# Designing a nanobody against a bacterial DUF1905 protein

The binder covers a surface of strands rich in aromatic side chains, together with the neighbouring loops. That surface belongs to a bacterial DUF1905 domain-containing protein, and the binder is a nanobody. All structures and binding effects here come from computation, not from measurement.

Target sequence: MDEYERKIKAKVWLYPGPSPWYFITIPEKNSLEIKKKFGAFHRGWGSIPVRIRLGLTNWDTSIFWEKKGTYILPIKKSVRASEKITSGDTVSFTMTIQNIV

Starting nanobody: EVQLVESGGGVVQPGGSLRLSCVASRIDVSLFFAAWYRQTPGNQRDWLATIIGDIGTNYADSVKGRFTVSRDNAKNTVYLQMNSLRPEDTALYYCRDYAYDYWGQGTLVTVSS

Predicted complex (target, then binder):
Amino acid sequence: MDEYERKIKAKVWLYPGPSPWYFITIPEKNSLEIKKKFGAFHRGWGSIPVRIRLGLTNWDTSIFWEKKGTYILPIKKSVRASEKITSGDTVSFTMTIQNIV
Amino acid sequence: EVQLVESGGGVVQPGGSLRLSCVASRIDVSLFFAAWYRQTPGNQRDWLATIIGDIGTNYADSVKGRFTVSRDNAKNTVYLQMNSLRPEDTALYYCRDYAYDYWGQGTLVTVSS
């Protein structure tokens, strides 16, 4: 069973549109490491389950690959409310990926 | 080339139901962040619903309570369950993947007596 854990510091951004959503882009270096180790071509599909620890909140979600060549991490409303996060904020979090062989 | 394929359209009477499906041809196109739109002749595509994995959904007011978007991660498929259909729901229905900005070809839904 492979494991990947990294502390990441990145900016929150808003995807605009009729249903806006908040994201963090996983830095390119980490994204390429993850793609190589866990990517859809090696593990089945284009999203990867992750566990996030940010501030006082832990939750399970997924990162997914996007056309520009990085993973992006969606940030659900409940986490943004409890951690007081908005677009433009810089956040630090720990991301853990476990692969099931 | 065609990257997304919608299916499940057809002819249905008012009050009826249909389930549309959208699949991607490539495995790295996850449909994790996807949406449904519809279009009538001479008009722009109207946004209907968005899904982001198992995290959240959002709906246009015109379909809220009648339509449900869902995703099957194992099948890499996004669905639109359409209930209580009305003649004004007659349209060409499109799937969109936001991560790659791909569109499907559309599947026709006709609601008529």

Numbering runs sequentially along each chain, without an antibody scheme. Mutations are always in the binder. Each design is built on and compared with the baseline, meaning the best design so far, which begins as the starting nanobody.

## 1. F32->L

The binder's F32, in CDR1, rests against target S47, S62 and F64. Is F32->L predicted to raise affinity?

No, predicted affinity falls sharply, and no reliable binding pose emerges. Leucine is still hydrophobic, but it may lack the flat face needed to cover this patch.

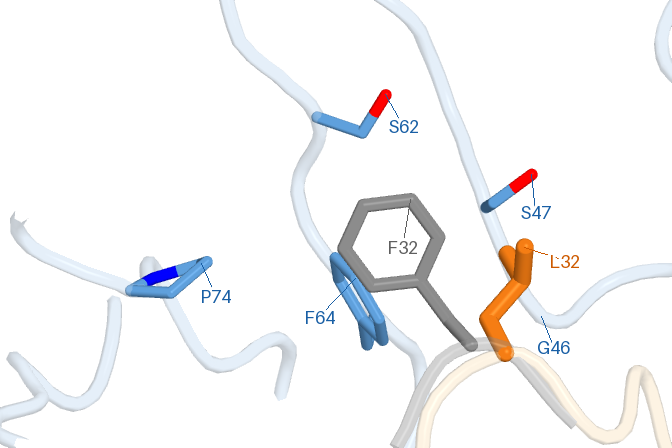
F32->L near target S47, S62 and F64, with the old side chain gray, the new one orange and target residues blue. Throughout, dashed lines are the polar contacts of just the one model drawn; the discussion ignores those that don't recur across predictions.

## 2. F32->A

Here the ring that meets target S47, S62 and F64 is cut back to a methyl group. Would the F32->A variant bind better or worse than the baseline?

Much worse, by prediction, and again the binder cannot be placed with confidence. Alanine presumably leaves the ring's space unfilled.

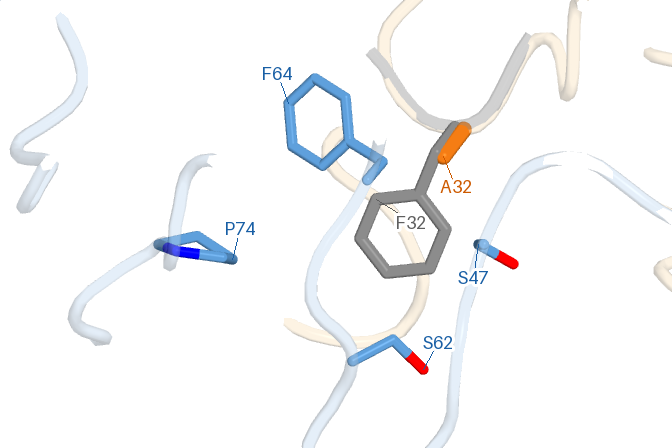
F32->A, laid onto the earlier design's pose, beside target S47, S62 and F64.

## 3. F32->W

Tryptophan puts a larger ring system where F32 meets target S47, S62 and F64. Does F32->W weaken or strengthen predicted binding?

It weakens it, though less than leucine or alanine. W32 contacts target F23, F64 and I72, and the pose shifts. Binder D54 and I55 gain contacts around target S62, while S30, F33 and T50 lose some of theirs. An aromatic ring seems to suit the site, but this one may be too large to fit without moving the binder.

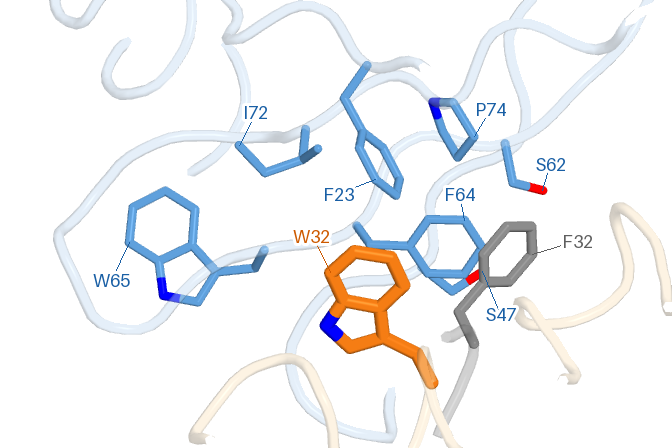
F32->W among target F23, S47, S62, F64 and I72.

## 4. I52->V

In CDR2, I52 lies against target W21, F23 and P74. What happens to binding when the binder carries I52->V?

Binding is predicted to improve, and this design becomes the baseline. Valine keeps the same partners. Binder T50 and I55 now reach target W21, although T50 leaves target S19 and F32 leaves target S47. Removing one carbon may let CDR2 settle more closely around W21.

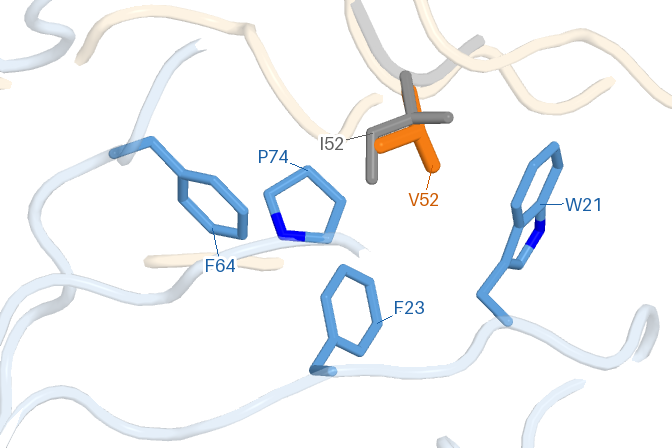
I52->V beside target W21, F23 and P74.

## 5. T50->F

T50, also in CDR2, now touches target W21. Is T50->F expected to be a gain-of-affinity mutation?

No, computed affinity drops steeply, and the model finds no dependable pose. A phenyl ring beside a tryptophan could stack in principle, but there is probably too little room here.

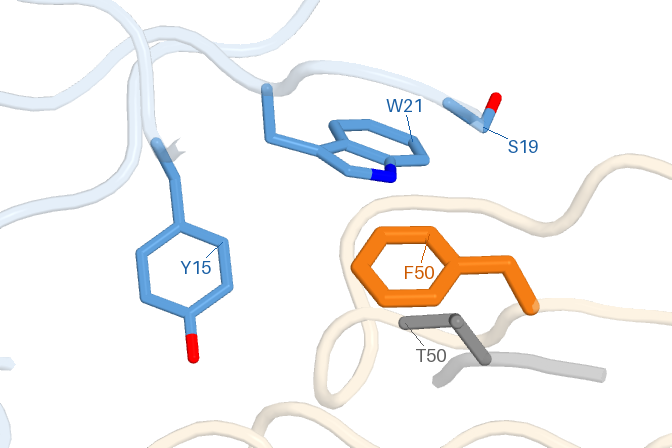
T50->F near target Y15, S19 and W21.

## 6. F33->R

F33, in CDR1, sits among target Y15, W21, F23 and F64. Would the F33->R variant bind better or worse than the baseline?

The prediction is far worse, with no trustworthy pose. Arginine can pair with aromatic rings, but burying its charge in this largely nonpolar cluster is likely to be costly.

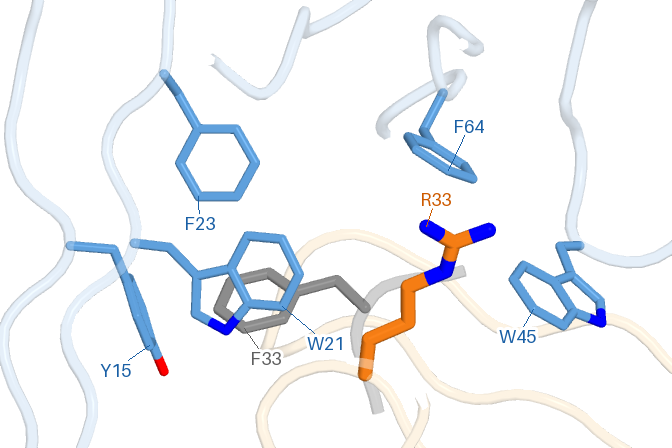
F33->R amid target Y15, W21, F23 and F64.

## 7. D54->P

D54, in CDR2, only grazes target D60 and T61. Does D54->P weaken or strengthen binding?

It greatly weakens predicted binding, and the binder's placement becomes uncertain. Such light contacts do not explain the loss. Proline restricts the backbone and removes its amide hydrogen, so the loop's shape may suffer.

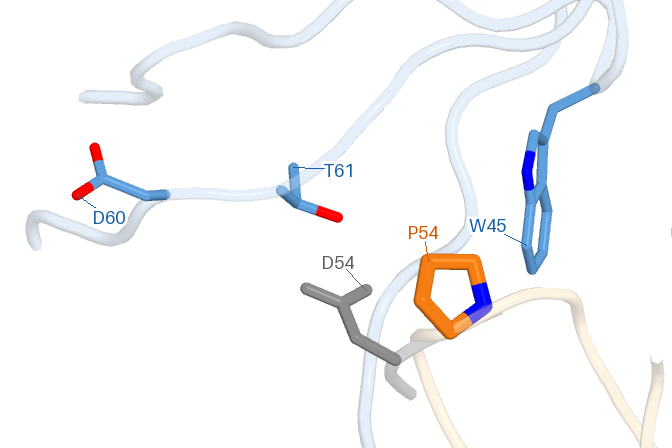
D54->P near target D60 and T61.

## 8. T57->Y/Y98->F

T57 in CDR2 brushes target W21, and Y98 in CDR3 leans on target Y15. What happens to binding with T57->Y/Y98->F?

Modelled binding deteriorates badly. Y57 still only brushes W21, F98 still meets Y15, and binder Y100 loses target W65. These small changes hardly account for the result, and neither mutation can be singled out.

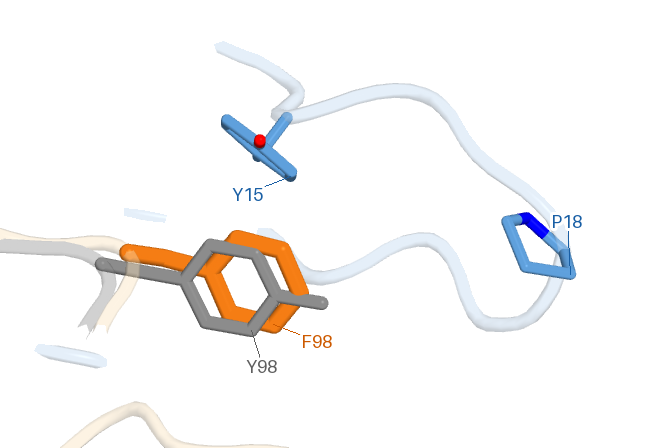
Y98->F beside target Y15 and P18.

## 9. D54->S

Serine puts a small, neutral side chain where D54 skims target D60 and T61. Is D54->S predicted to raise affinity?

No, predicted affinity is much lower. S54 makes no lasting contact with the target, and removing a negative charge near target D60 brings no evident benefit. Since both serine and proline fare poorly, aspartate may help shape CDR2, though the contacts do not show this.

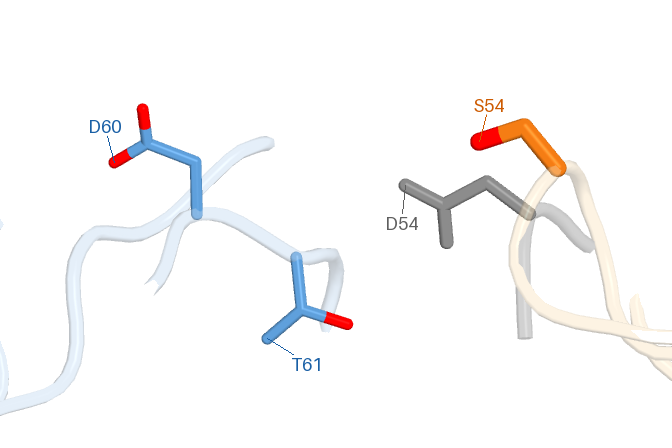
D54->S near target D60 and T61.

## 10. I55->Q

I55, in CDR2, presses against target W21, P74 and K76. Would the I55->Q variant bind better or worse than the baseline?

Better, according to the prediction, so it becomes the baseline. Q55 packs against target W21 and T61, and hydrogen-bonds to T61 and the backbone of D60. Binder T50 returns to target S19, while T50 and F33 lose W21. Glutamine probably suits this border between nonpolar and polar surface, since it can pack with its carbon chain and bond through its amide.

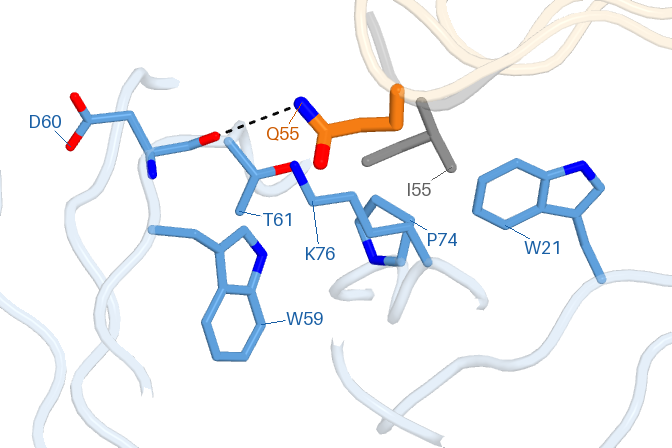
I55->Q among target W21, D60, T61, P74 and K76.

## 11. N58->S

N58, in CDR2, hydrogen-bonds to target S19. Does N58->S weaken or strengthen binding?

Neither: predicted binding holds steady, and the baseline keeps N58. Serine also bonds to S19, which suggests that either small polar side chain can do the job.

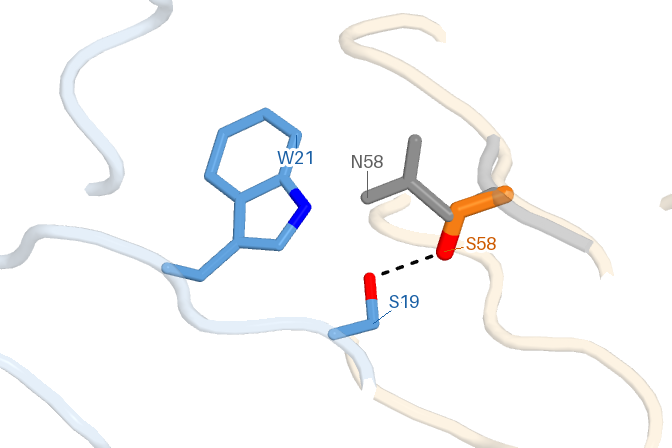
N58->S near target S19 and W21.

## 12. D28->Y/Y100->P

In this baseline, D28 in CDR1 makes only glancing contact with target G46 and W65, while Y100 in CDR3 lies along target W65, E66 and K67. What happens to binding with D28->Y/Y100->P?

It is predicted to deteriorate severely. Y28 reaches target K67, but P100 has no stable partner. Binder F32 and Q55 gain target P74, while S30 loses target G46, A99 loses target E66, and Q55 loses its bond to the D60 backbone. Losing the tyrosine's packing is a plausible cause, but the two mutations cannot be separated here.

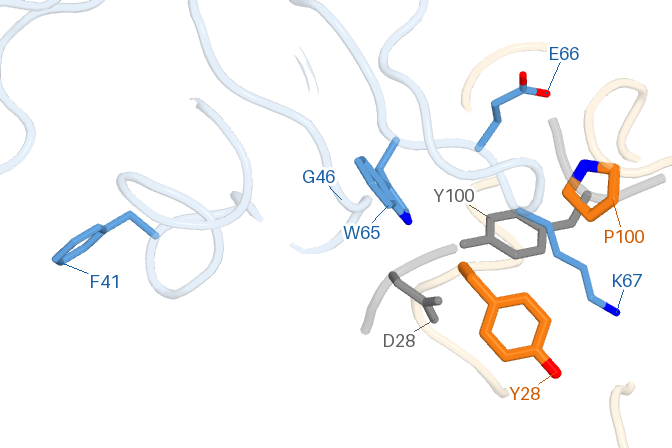
D28->Y/Y100->P near target G46, W65, E66 and K67.

## 13. I27->L/F33->P

In CDR1, I27 now touches target G44, and F33 contacts target Y15, F23 and F64. Is I27->L/F33->P expected to increase affinity?

No, computed affinity falls a long way, and no convincing pose is found. Proline removes a ring from the aromatic cluster and constrains the backbone, making it the likelier cause, although I27->L is not tested alone.

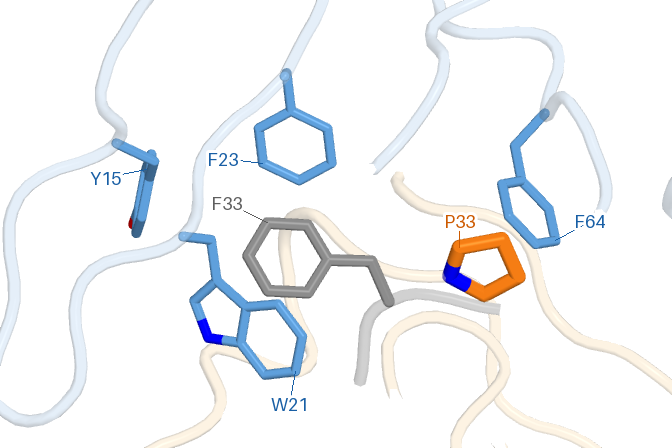
F33->P beside target Y15, W21, F23 and F64.

## 14. V52->I

V52 now contacts target W21 and P74, and V52->I restores the starting residue. Would this variant bind better or worse than the baseline?

Far worse, in the model. Isoleucine touches the same residues, but binder Q55 loses its hydrogen bond to the backbone of target D60. The extra carbon may nudge CDR2 out of position. Valine is thus favored with either isoleucine or glutamine at position 55.

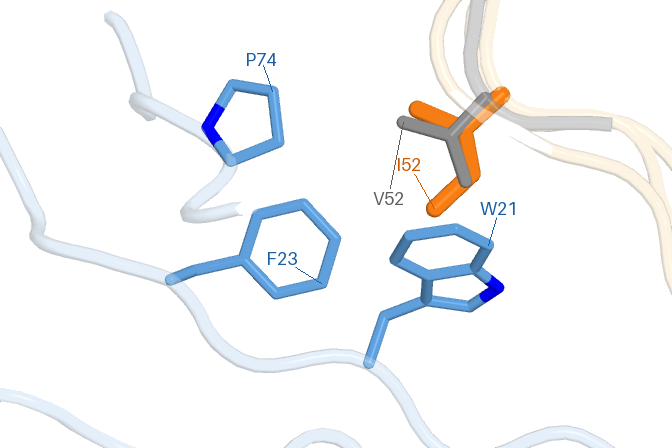
V52->I beside target W21, F23 and P74.

## 15. F32->L/Y98->R

In the baseline, F32 meets target S62 and F64, and Y98 meets target Y15. Does F32->L/Y98->R weaken or strengthen binding?

Predicted binding is greatly weakened, and the pose is unresolved. F32->L alone has a similar effect in design 1, so it could explain this result, leaving the effect of arginine unknown.

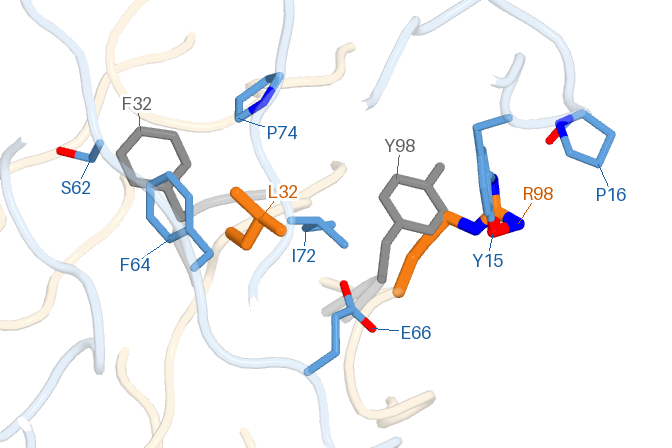
F32->L/Y98->R near target Y15, S62 and F64.

## 16. F33->W/N58->S

F33 rests on target Y15, F23 and F64, and N58 bonds to target S19. What happens to binding with F33->W/N58->S?

Predicted binding improves, and both mutations enter the baseline. W33 keeps the phenylalanine's partners and adds target I72. S58 retains the bond to S19, while binder I27 loses target G44. Because N58->S alone is neutral on the same baseline in design 11, tryptophan probably supplies the gain by filling the cluster more fully.

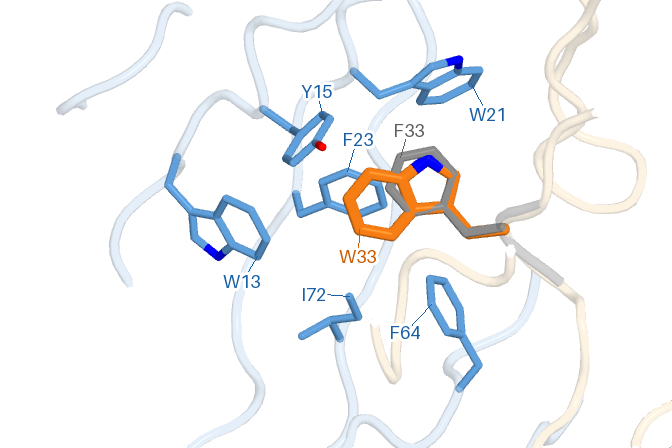
F33->W among target Y15, F23, F64 and I72.

## 17. F32->V/A99->I

F32 contacts target S47, S62 and F64. A99, in CDR3, touches target F64 and E66 and forms a backbone-to-backbone hydrogen bond with target K67. Is F32->V/A99->I predicted to raise affinity?

No, predicted affinity drops heavily. V32 keeps only F64, and I99 keeps only E66, without the backbone bond. Other contacts rearrange, with binder W33 losing target F64 and binder V52 gaining it. Both the missing ring at 32 and crowding at 99 could contribute.

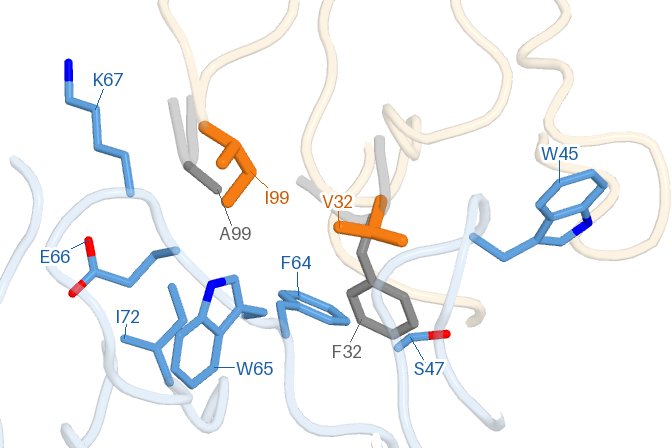
F32->V/A99->I near target S47, F64, E66 and K67.

## 18. Y100->T

Y100 extends along target W65, E66 and K67. Would the Y100->T variant bind better or worse than the baseline?

Worse, by prediction. T100 makes only faint contact with K67. Threonine retains a hydroxyl but is probably too short to cover the surface that tyrosine spans.

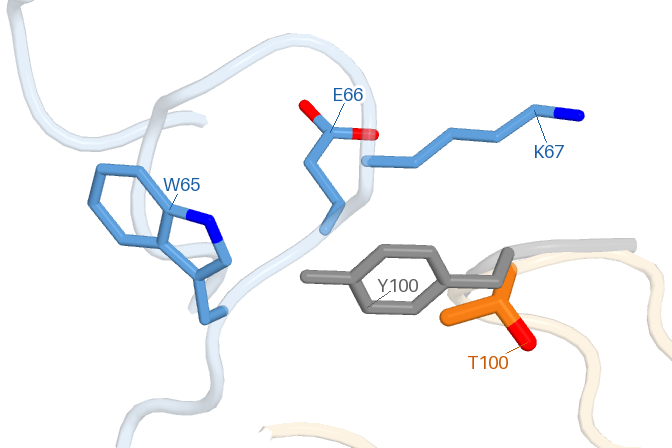
Y100->T beside target W65, E66 and K67.

## What the target wants from a binder

The best design overall is design 16, carrying F33->W/I52->V/I55->Q/N58->S. It is predicted to bind far better than the starting nanobody, and its interface is modelled with confidence.

Final nanobody: EVQLVESGGGVVQPGGSLRLSCVASRIDVSLFWAAWYRQTPGNQRDWLATIVGDQGTSYADSVKGRFTVSRDNAKNTVYLQMNSLRPEDTALYYCRDYAYDYWGQGTLVTVSS

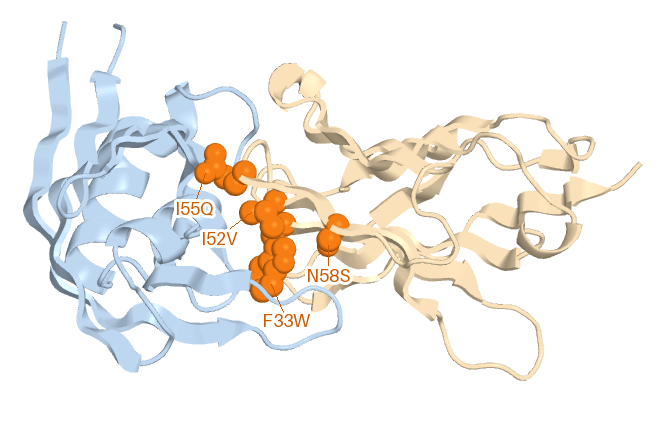
The final complex, with the target pale blue, the binder pale orange and side chains that differ from the start as orange spheres.

In CDR1, the predictions favor aromatic rings of particular sizes. Position 32 does best with phenylalanine against target S47, S62 and F64, ahead of both smaller side chains and tryptophan. Position 33 favors tryptophan, which reaches target Y15, F23, F64 and I72.

In CDR2, they favor a compact valine at 52 against target W21 and P74, and glutamine at 55 to bond with target D60 and T61. Either asparagine or serine at 58 can bond to target S19. D54 is worth keeping despite its light contact.

In CDR3, they favor tyrosine at 100 along target W65, E66 and K67. Binder A99 supplies a backbone bond to K67 and Y98 packs against target Y15, though neither is mutated alone. The modelled interface also includes binder R96 bonding to Y15 and framework W47 resting on target P18 and S19, both untested.

The changes to avoid, on these predictions, are losing the ring at 32 or 100, arginine at 33, a bulky ring at 50, isoleucine at 52, and proline or serine at 54. Every design that introduces a proline into these loops also fares much worse.